# Shaping a nanobody against a PRC-barrel domain

The target is a PRC-barrel domain protein from Asanoa, or possibly one domain of it. The site combines strands with adjoining loops, mixing acidic groups, glycines and hydrophobic side chains.

Target sequence: MPTADAPNASDAPDAAPEVTTDPPAIAQVTPGMEVQDATGVPVGLVGAVQQPDTEVRPELPAGPAEFFMANGYLLVDRGEQFENNVYVSGDQVDHISGTGDGTLVTLNVSWDELDRAVD

Starting binder, a 120-residue nanobody: QVQLVESGGGLVQAGGSLRLSCAASGSISRIYEMGWYRQAPGKQREVVATSLSRRLLYYADSVKGRFTISRDNDKNTVDLQMNNLKPEDTADYYCRALLRGRDGETYDYWGQGTQVTVSS

Predicted starting complex, target first:
């Protein structure tokens, strides 16, 4: 949202609900980025990313699935030796840090609060 | 296609150390997991250690505290530092790489193996 200008009635109450020009953190996430939880515990690698309002349904029950589709989500790969992969909702992504191969996705929740993928 | 080449195996006395190295070459941009497996004579192949990222590591219980896996994404290598080796660590050691294709498929590659023999 780089071009948000003040409306003609700049102090009008309806101008206050406008979202910020900054994109949500999930917009910067790409497959292969490392993911850590709010306390720095490694979670896995981003396997798939869906931006908000996606039509791609996660393998979750109805209700949670629609919530994730609306907010966008990550499917985070944990490899073959750990428990099932996990889903991260777009609103659970706190920030992205680093550059290149050191890029790191940090969540705002602990990894044990994340939804486990069925497969 | 991806090729994996192991090195560093050999004969060592119990209590000694060895460092195994595995170098990946070819179409390597999508390697997401690398690891080491081993097979002793008459036994099934078993996982030793895996690295999904530099920090998300798995170790078999039998090697925890003695072996350290490390991955260098710039060199596309995965190394296994093996300390305090025991005769029961004697096996063929195999490097493995898993790639995630854009089609969502997982592709599985294995090296030819390197022999580790630990004498008592």
């Amino acid at each position: 949202m780089p071009t948000a200008d003040a409306p003609n009635a700049s102090d009008a109450p309806d101008a206050a609900p406008e979202v910020t020009t900054d994109p949500p953190a999930i917009a910067q996430v790409t497959p292969g980025m490392e993911v850590q939880d709010a306390t720095g515990v490694p979670v896995g690698l981003v396997g798939a990313v869906q931006q908000p309002d996606t039509e791609v349904r996660p393998e979750l029950p109805a209700g949670p699935a629609e919530f994730f589709m609306a907010n966008g989500y990550l499917l985070v790969d944990r490899g073959e030796q750990f428990e099932n992969n996990v889903y991260v909702s777009g609103d659970q992504v706190d920030h992205i840090s680093g550059t290149g191969d050191g890029t790191l996705v940090t969540l705002n929740v602990s990894w044990d609060e994340l939804d486990r993928a069925v497969d | 296609q991806v090729q994996l080449v192991e090195s560093g195996g050999g004969l060592v006395q119990a209590g000694g150390s060895l460092r195994l190295s595995c170098a990946a070459s070819g179409s390597i941009s999508r390697i997401y997991e690398m690891g080491w497996y081993r097979q002793a004579p008459g036994k099934q192949r078993e996982v030793v250690a895996t690295s999904l990222s530099r920090r998300l590591l798995y170790y078999a219980d039998s090697v925890k505290g003695r072996f350290t896996i490390s991955r260098d994404n710039d060199k596309n290598t995965v190394d296994l530092q093996m300390n305090n080796l025991k005769p029961e660590d004697t096996a063929d050691y195999y490097c493995r790489a898993l790639l995630r294709g854009r089609d969502g498929e997982t592709y599985d590659y294995w090296g030819q193996g390197t022999q580790v023999t630990v004498s008592s």

All structures and binding outcomes here are computed, and none is measured experimentally. Numbering is sequential along each chain, not by an antibody scheme. Every change is in the binder, and each variant is built on and compared with the running best, initially the starting nanobody.

## CDR2 and its neighboring loops

What does L52T + Y58H + R100H do across CDR2 and CDR3?

Prediction: Binding diminishes sharply, and no reliable pose emerges. Originally, Leu52 rests against target Leu45, Arg78 and Gly79, Tyr58 lies against target Gln81 and Phe82, and Arg100 forms a salt bridge with target Asp77. Any of the changes could be responsible.

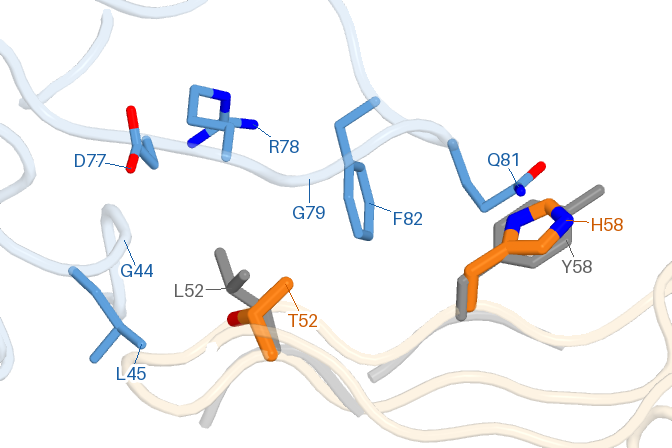
L52T + Y58H overlaid on the earlier pose near target Leu45, Arg78 and Phe82, with old side chains gray, new ones orange and target residues blue. Throughout, dashed lines are the polar contacts of just the one model drawn; some don't hold up in repeat predictions, and the text doesn't count them.

What if L52T is paired with a CDR1 change, as Y32G + L52T?

Prediction: The complex is greatly destabilized, again without a dependable pose. Tyr32 only grazes target Leu45 and Asp77, so suspicion falls on the smaller, polar Thr52, though glycine could also loosen CDR1.

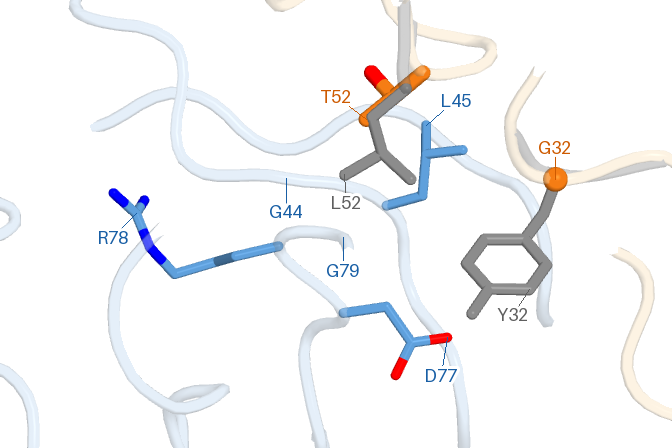
Y32G + L52T overlaid on the earlier pose near target Leu45, Asp77 and Arg78.

How does L52R fare alone?

Prediction: Binding falls steeply, and the binder cannot be placed with confidence. The patch around target Leu45 and Gly79 probably suits compact, nonpolar leucine better than a long, charged side chain.

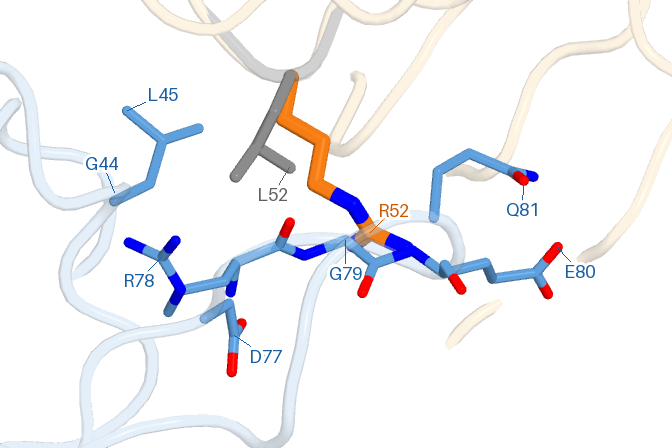
L52R overlaid on the earlier pose near target Leu45, Arg78 and Gly79.

What about Y58D + L98F + Y107A, in CDR2 and CDR3?

Prediction: These changes strongly destabilize the complex, leaving its pose uncertain. Aspartate removes the ring that meets target Phe82, a plausible cause. However, Leu98, which touches target Glu80, also changes, as does Tyr107, which has no lasting contact.

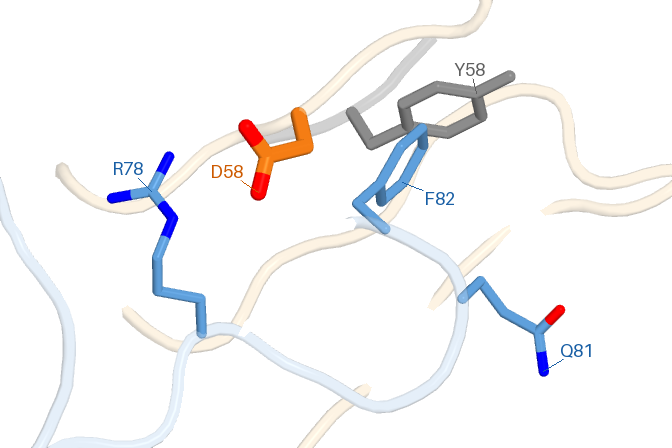
Y58D beside target Arg78, Gln81 and Phe82.

What happens when S53G removes a CDR2 side chain?

Prediction: Binding gets a large boost. Ser53 presses against target Glu34 and Leu45, whereas glycine only brushes them. Binder Arg54 and Arg55 gain backbone hydrogen bonds to Glu34, suggesting that glycine lets the loop settle closer. This variant becomes the running best.

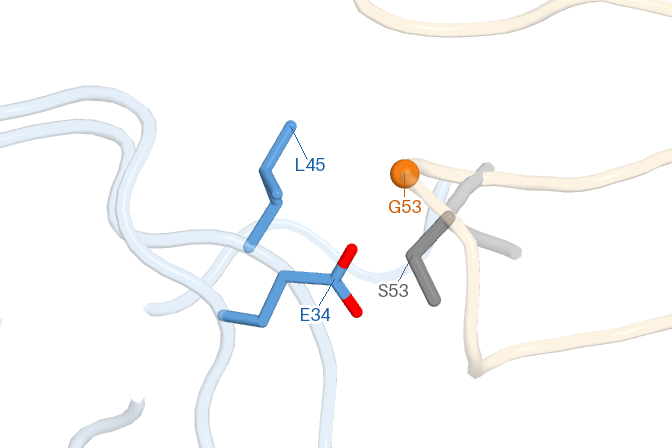
S53G beside target Glu34 and Leu45.

How does L52R behave next to Gly53?

Prediction: It markedly diminishes binding. Arginine keeps most of leucine's contacts and adds a salt bridge to target Asp77, but loses target Gly44, while binder Leu98 leaves target Glu80. The new charge pair apparently cannot compensate for the altered fit.

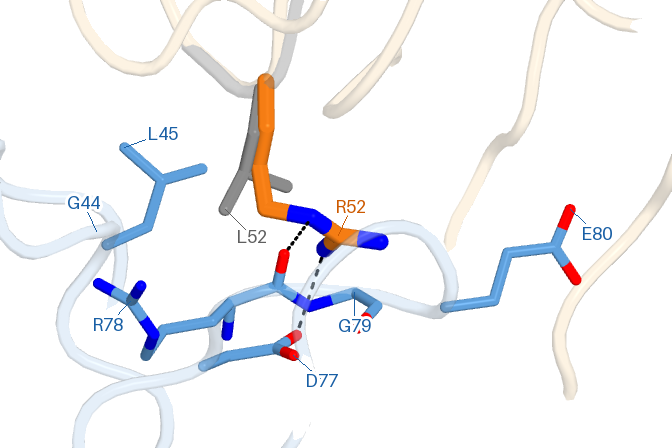
L52R beside target Gly44, Leu45 and Asp77.

## The CDR1 and CDR3 edges and the Phe82 patch

What comes of E33D + D103Y, in CDR1 and CDR3?

Prediction: Binding is essentially unchanged. Shortening Glu33 removes only faint contact with target Gly79 and Glu80, and position 103 engages the target with neither side chain. Binder Leu98 loses its packing on Glu80. The running best stays.

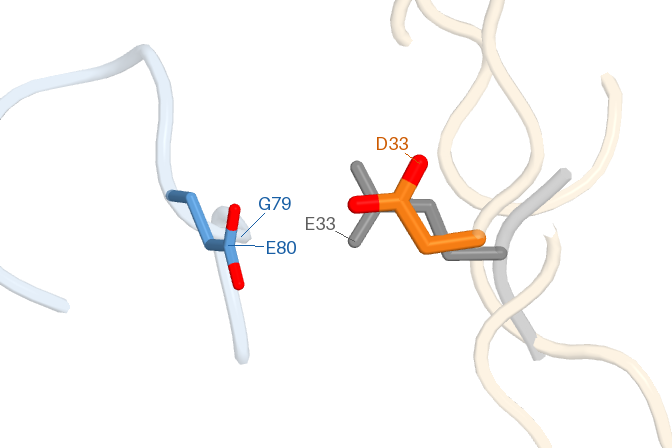
E33D beside target Gly79 and Glu80.

How does the complex respond to R54S + Y58G + L98M?

Prediction: It is much less stable, and the pose shifts. Ser54 replaces arginine's salt bridge to target Glu34 with a hydrogen bond. Gly58 gives up the ring's packing for a backbone hydrogen bond to target Gln81, and Met98 scarcely reaches target Glu80. These effects cannot be separated.

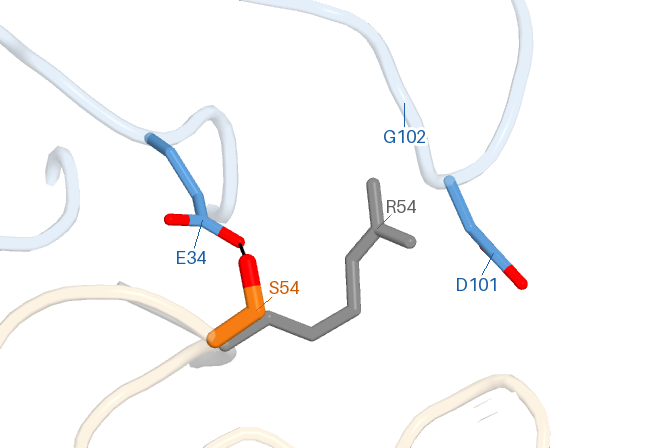
R54S with target Glu34, Asp101 and Gly102.

Does the hydroxyl removed by Y58F matter?

Prediction: Binding holds about level. Phenylalanine lies against target Gln81 and Phe82 just as tyrosine does, so the ring seems to be what counts. The running best keeps tyrosine.

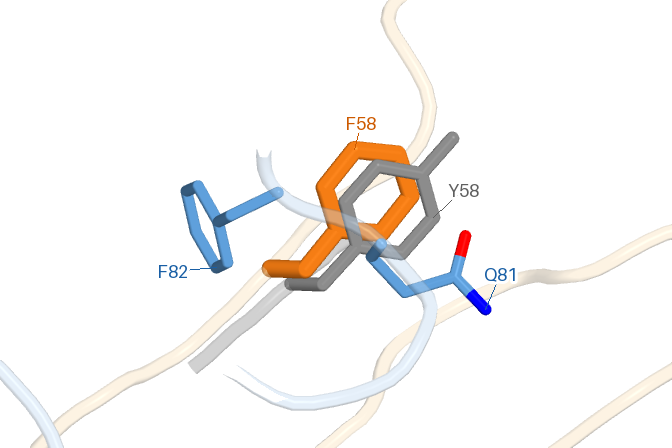
Y58F beside target Gln81 and Phe82.

What does a further CDR1 change bring in R30H + E33D + D103Y?

Prediction: The complex is stabilized. Since the other two changes were neutral together, R30H appears to make the difference, yet none of the three new residues steadily touches the target. Binder Leu56 gains target Gly44, while Arg54 loses its salt bridge and Leu98 its packing, so the contacts offer no clear explanation. All three changes join the running best.

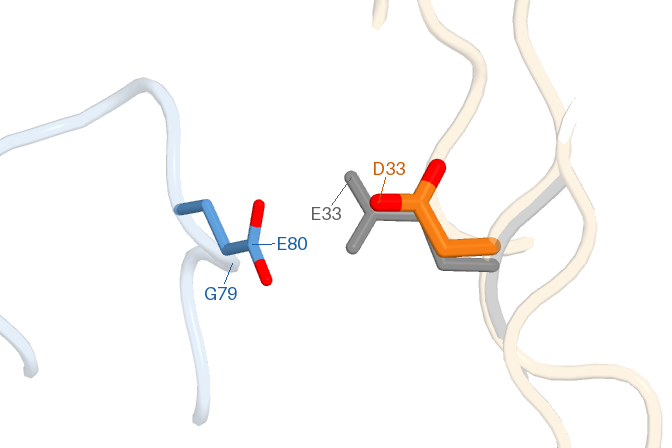
E33D near target Gly79 and Glu80.

## CDR2 along the target's strands

What follows from L56P + L98V, in CDR2 and CDR3?

Prediction: Binding drops heavily, with no trustworthy pose. Leu56 spans target Pro42, Gly44, Arg78 and Phe82, while Leu98 now hardly meets target Glu80. Proline is the likelier cause, since it shortens the reach and constrains the backbone, but it is not tested alone.

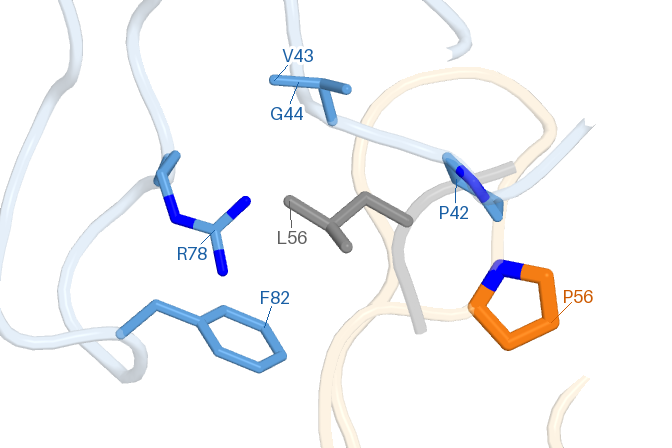
L56P overlaid on the earlier pose near target Pro42, Gly44, Arg78 and Phe82.

What is the effect of R55W in CDR2?

Prediction: It diminishes binding. Tryptophan keeps the backbone hydrogen bond to target Glu34 and the packing on Glu34 and Pro42. It loses arginine's salt bridge and contact with target Leu104, and binder Leu56 leaves target Gly44. A positive charge seems useful here.

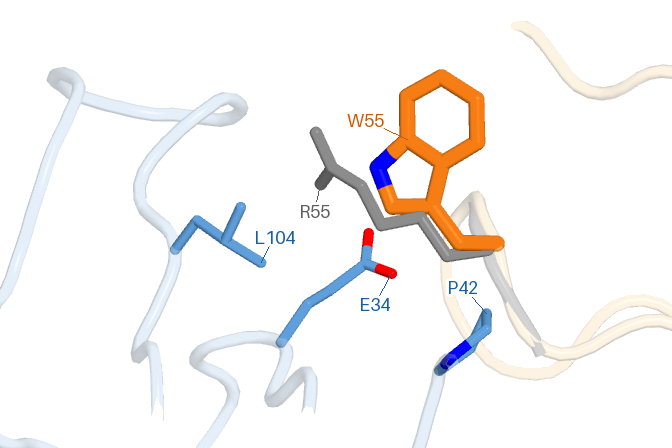
R55W beside target Glu34, Pro42 and Leu104.

And L57P, a little further along?

Prediction: The complex is severely destabilized and has no convincing pose. Leu57 only skims target Phe82, so lost contact explains little. Proline, lacking a backbone NH, may distort the segment that positions binder Leu56 and Tyr58.

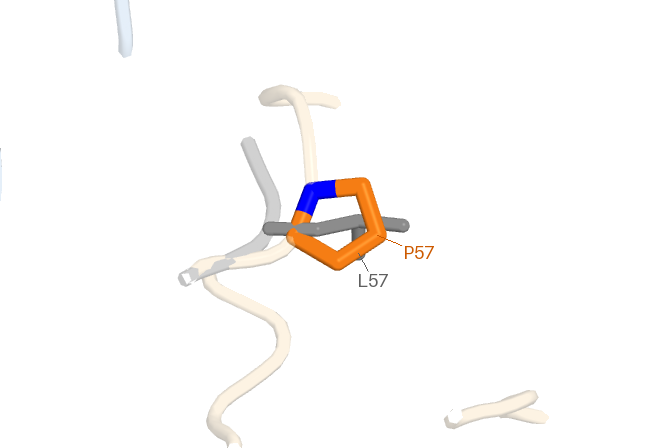
L57P overlaid on the earlier pose.

## Around target Leu45 and Gln81

Where does Y32K + Y58H, in CDR1 and CDR2, lead?

Prediction: Binding is greatly diminished, and the placement is unreliable. Tyr32 now lies against target Leu45, and Tyr58 against target Phe82. Charged lysine and the more polar histidine may both suit these hydrophobic partners poorly.

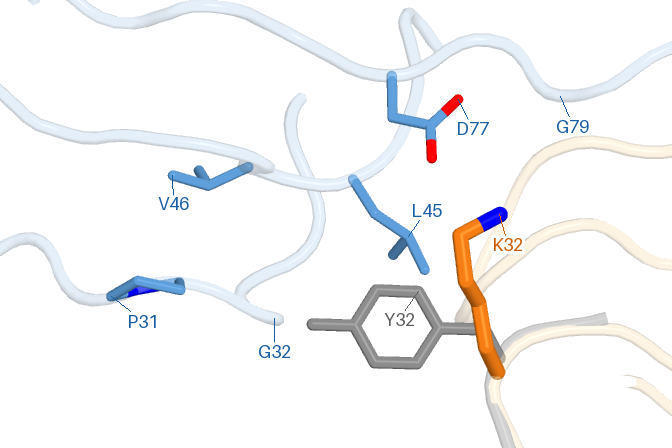
Y32K overlaid on the earlier pose near target Leu45, Val46 and Asp77.

What does T50L do at the base of CDR2?

Prediction: It destabilizes the complex substantially. Thr50 sits against target Gln81, but Leu50 meets target Val41 and Trp111 in a different pose. The larger side chain probably does not fit the original arrangement.

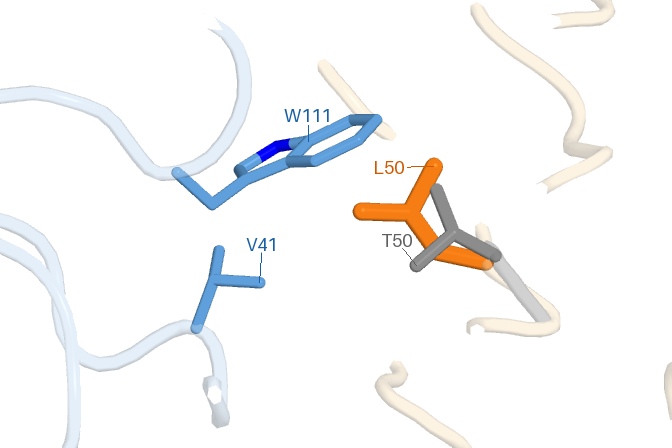
T50L near target Val41 and Trp111, with the old binder overlaid on the new pose.

How does Y32W + R102F, in CDR1 and CDR3, turn out?

Prediction: Binding is boosted. Where tyrosine meets only Leu45, tryptophan covers target Gly32, Leu45, Val46, Gly47 and Asp77, and hydrogen-bonds to Asp77. Binder Arg100 trades its Asp77 salt bridge for packing and a backbone hydrogen bond at Gly47. Position 102 stays out of steady contact, so the broad indole is the likely contributor, though it is not isolated. Both changes enter the running best.

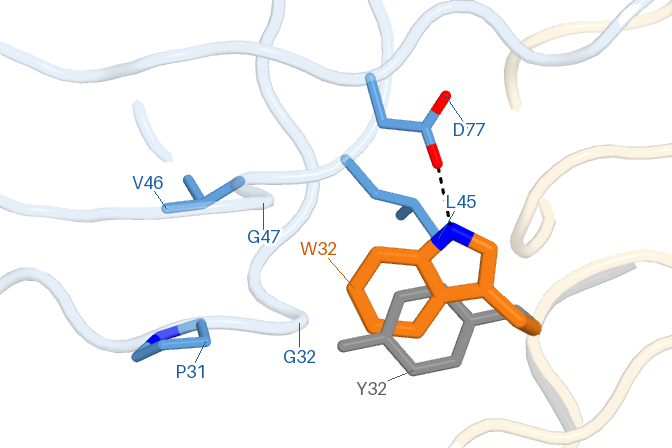
Y32W with target Gly32, Leu45, Val46, Gly47 and Asp77.

With Trp32 present, what does L52R + Y58F do?

Prediction: Binding declines sharply. Phe58 preserves tyrosine's contacts, while Arg52 and Arg100 both gain salt bridges to target Asp77. Trp32 loses its hydrogen bond there and its contact with target Val46, and Arg55 loses its backbone bond to target Glu34. The earlier single changes implicate L52R.

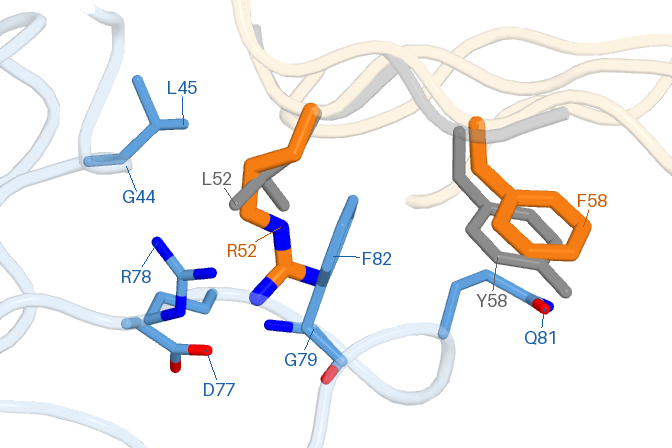
L52R + Y58F with target Leu45, Asp77, Gln81 and Phe82.

And the combination L52R + Y107A?

Prediction: The complex is far less stable. Position 107 makes no lasting contact either way. Arg52 loses leucine's contact with target Gly79 and, along with Arg100, pairs with target Asp77. Trp32 loses its Asp77 hydrogen bond and its packing on target Val46 and Gly47, again suggesting that Arg52 disturbs its neighbors.

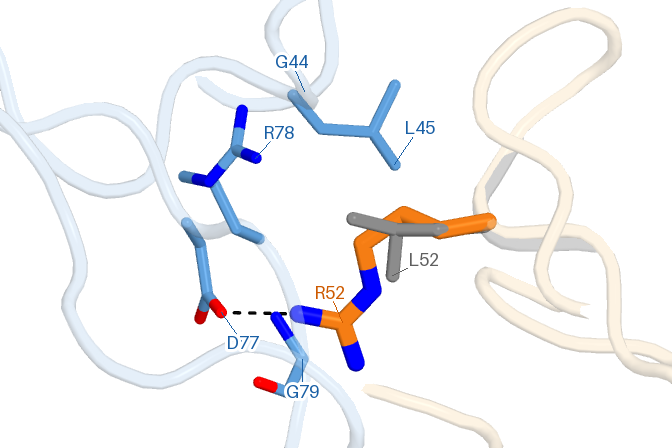
L52R with target Leu45, Asp77, Arg78 and Gly79.

## What this target wants

The best design carries R30H + Y32W + E33D + S53G + R102F + D103Y. It is predicted to bind far better than the start, with a confidently modelled interface.

Its sequence: QVQLVESGGGLVQAGGSLRLSCAASGSISHIWDMGWYRQAPGKQREVVATSLGRRLLYYADSVKGRFTISRDNDKNTVDLQMNNLKPEDTADYYCRALLRGFYGETYDYWGQGTQVTVSS

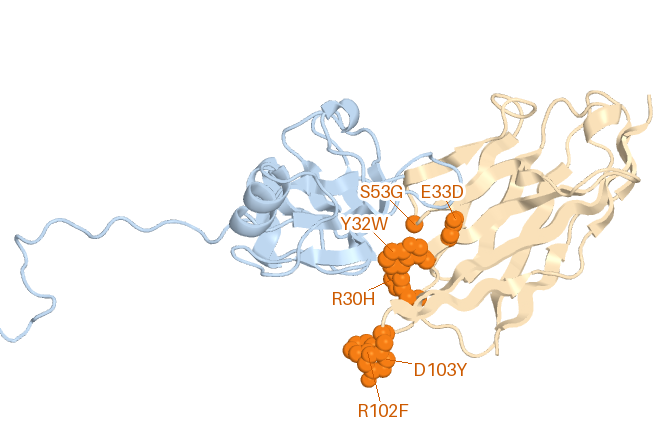
The whole final complex, with the target pale blue, the binder pale orange and the side chains that differ from the start as orange spheres.

The predictions favor an interface centered on CDR2. Binder Leu52 and Leu56 supply nonpolar packing around target Leu45, Pro42 and Arg78. Glycine at 53 appears to let the backbone at 54 and 55 bond to target Glu34, while Arg55 adds a complementary charge. Position 58 suits tyrosine or phenylalanine against target Gln81 and Phe82.

Around this core, the favored design lays a broad tryptophan at 32 across target Leu45 to Gly47. Binder Arg100 meets target Gly47, Arg96 pairs with target Glu80, and framework Val47 touches target Gln81.

The predictions argue against arginine at 52, even when it gains a salt bridge, and against leucine at 50, tryptophan at 55 and proline at 57. Proline at 56 and small or more polar replacements at 32, 52 and 58 also look unfavorable, although that evidence comes only from combined changes.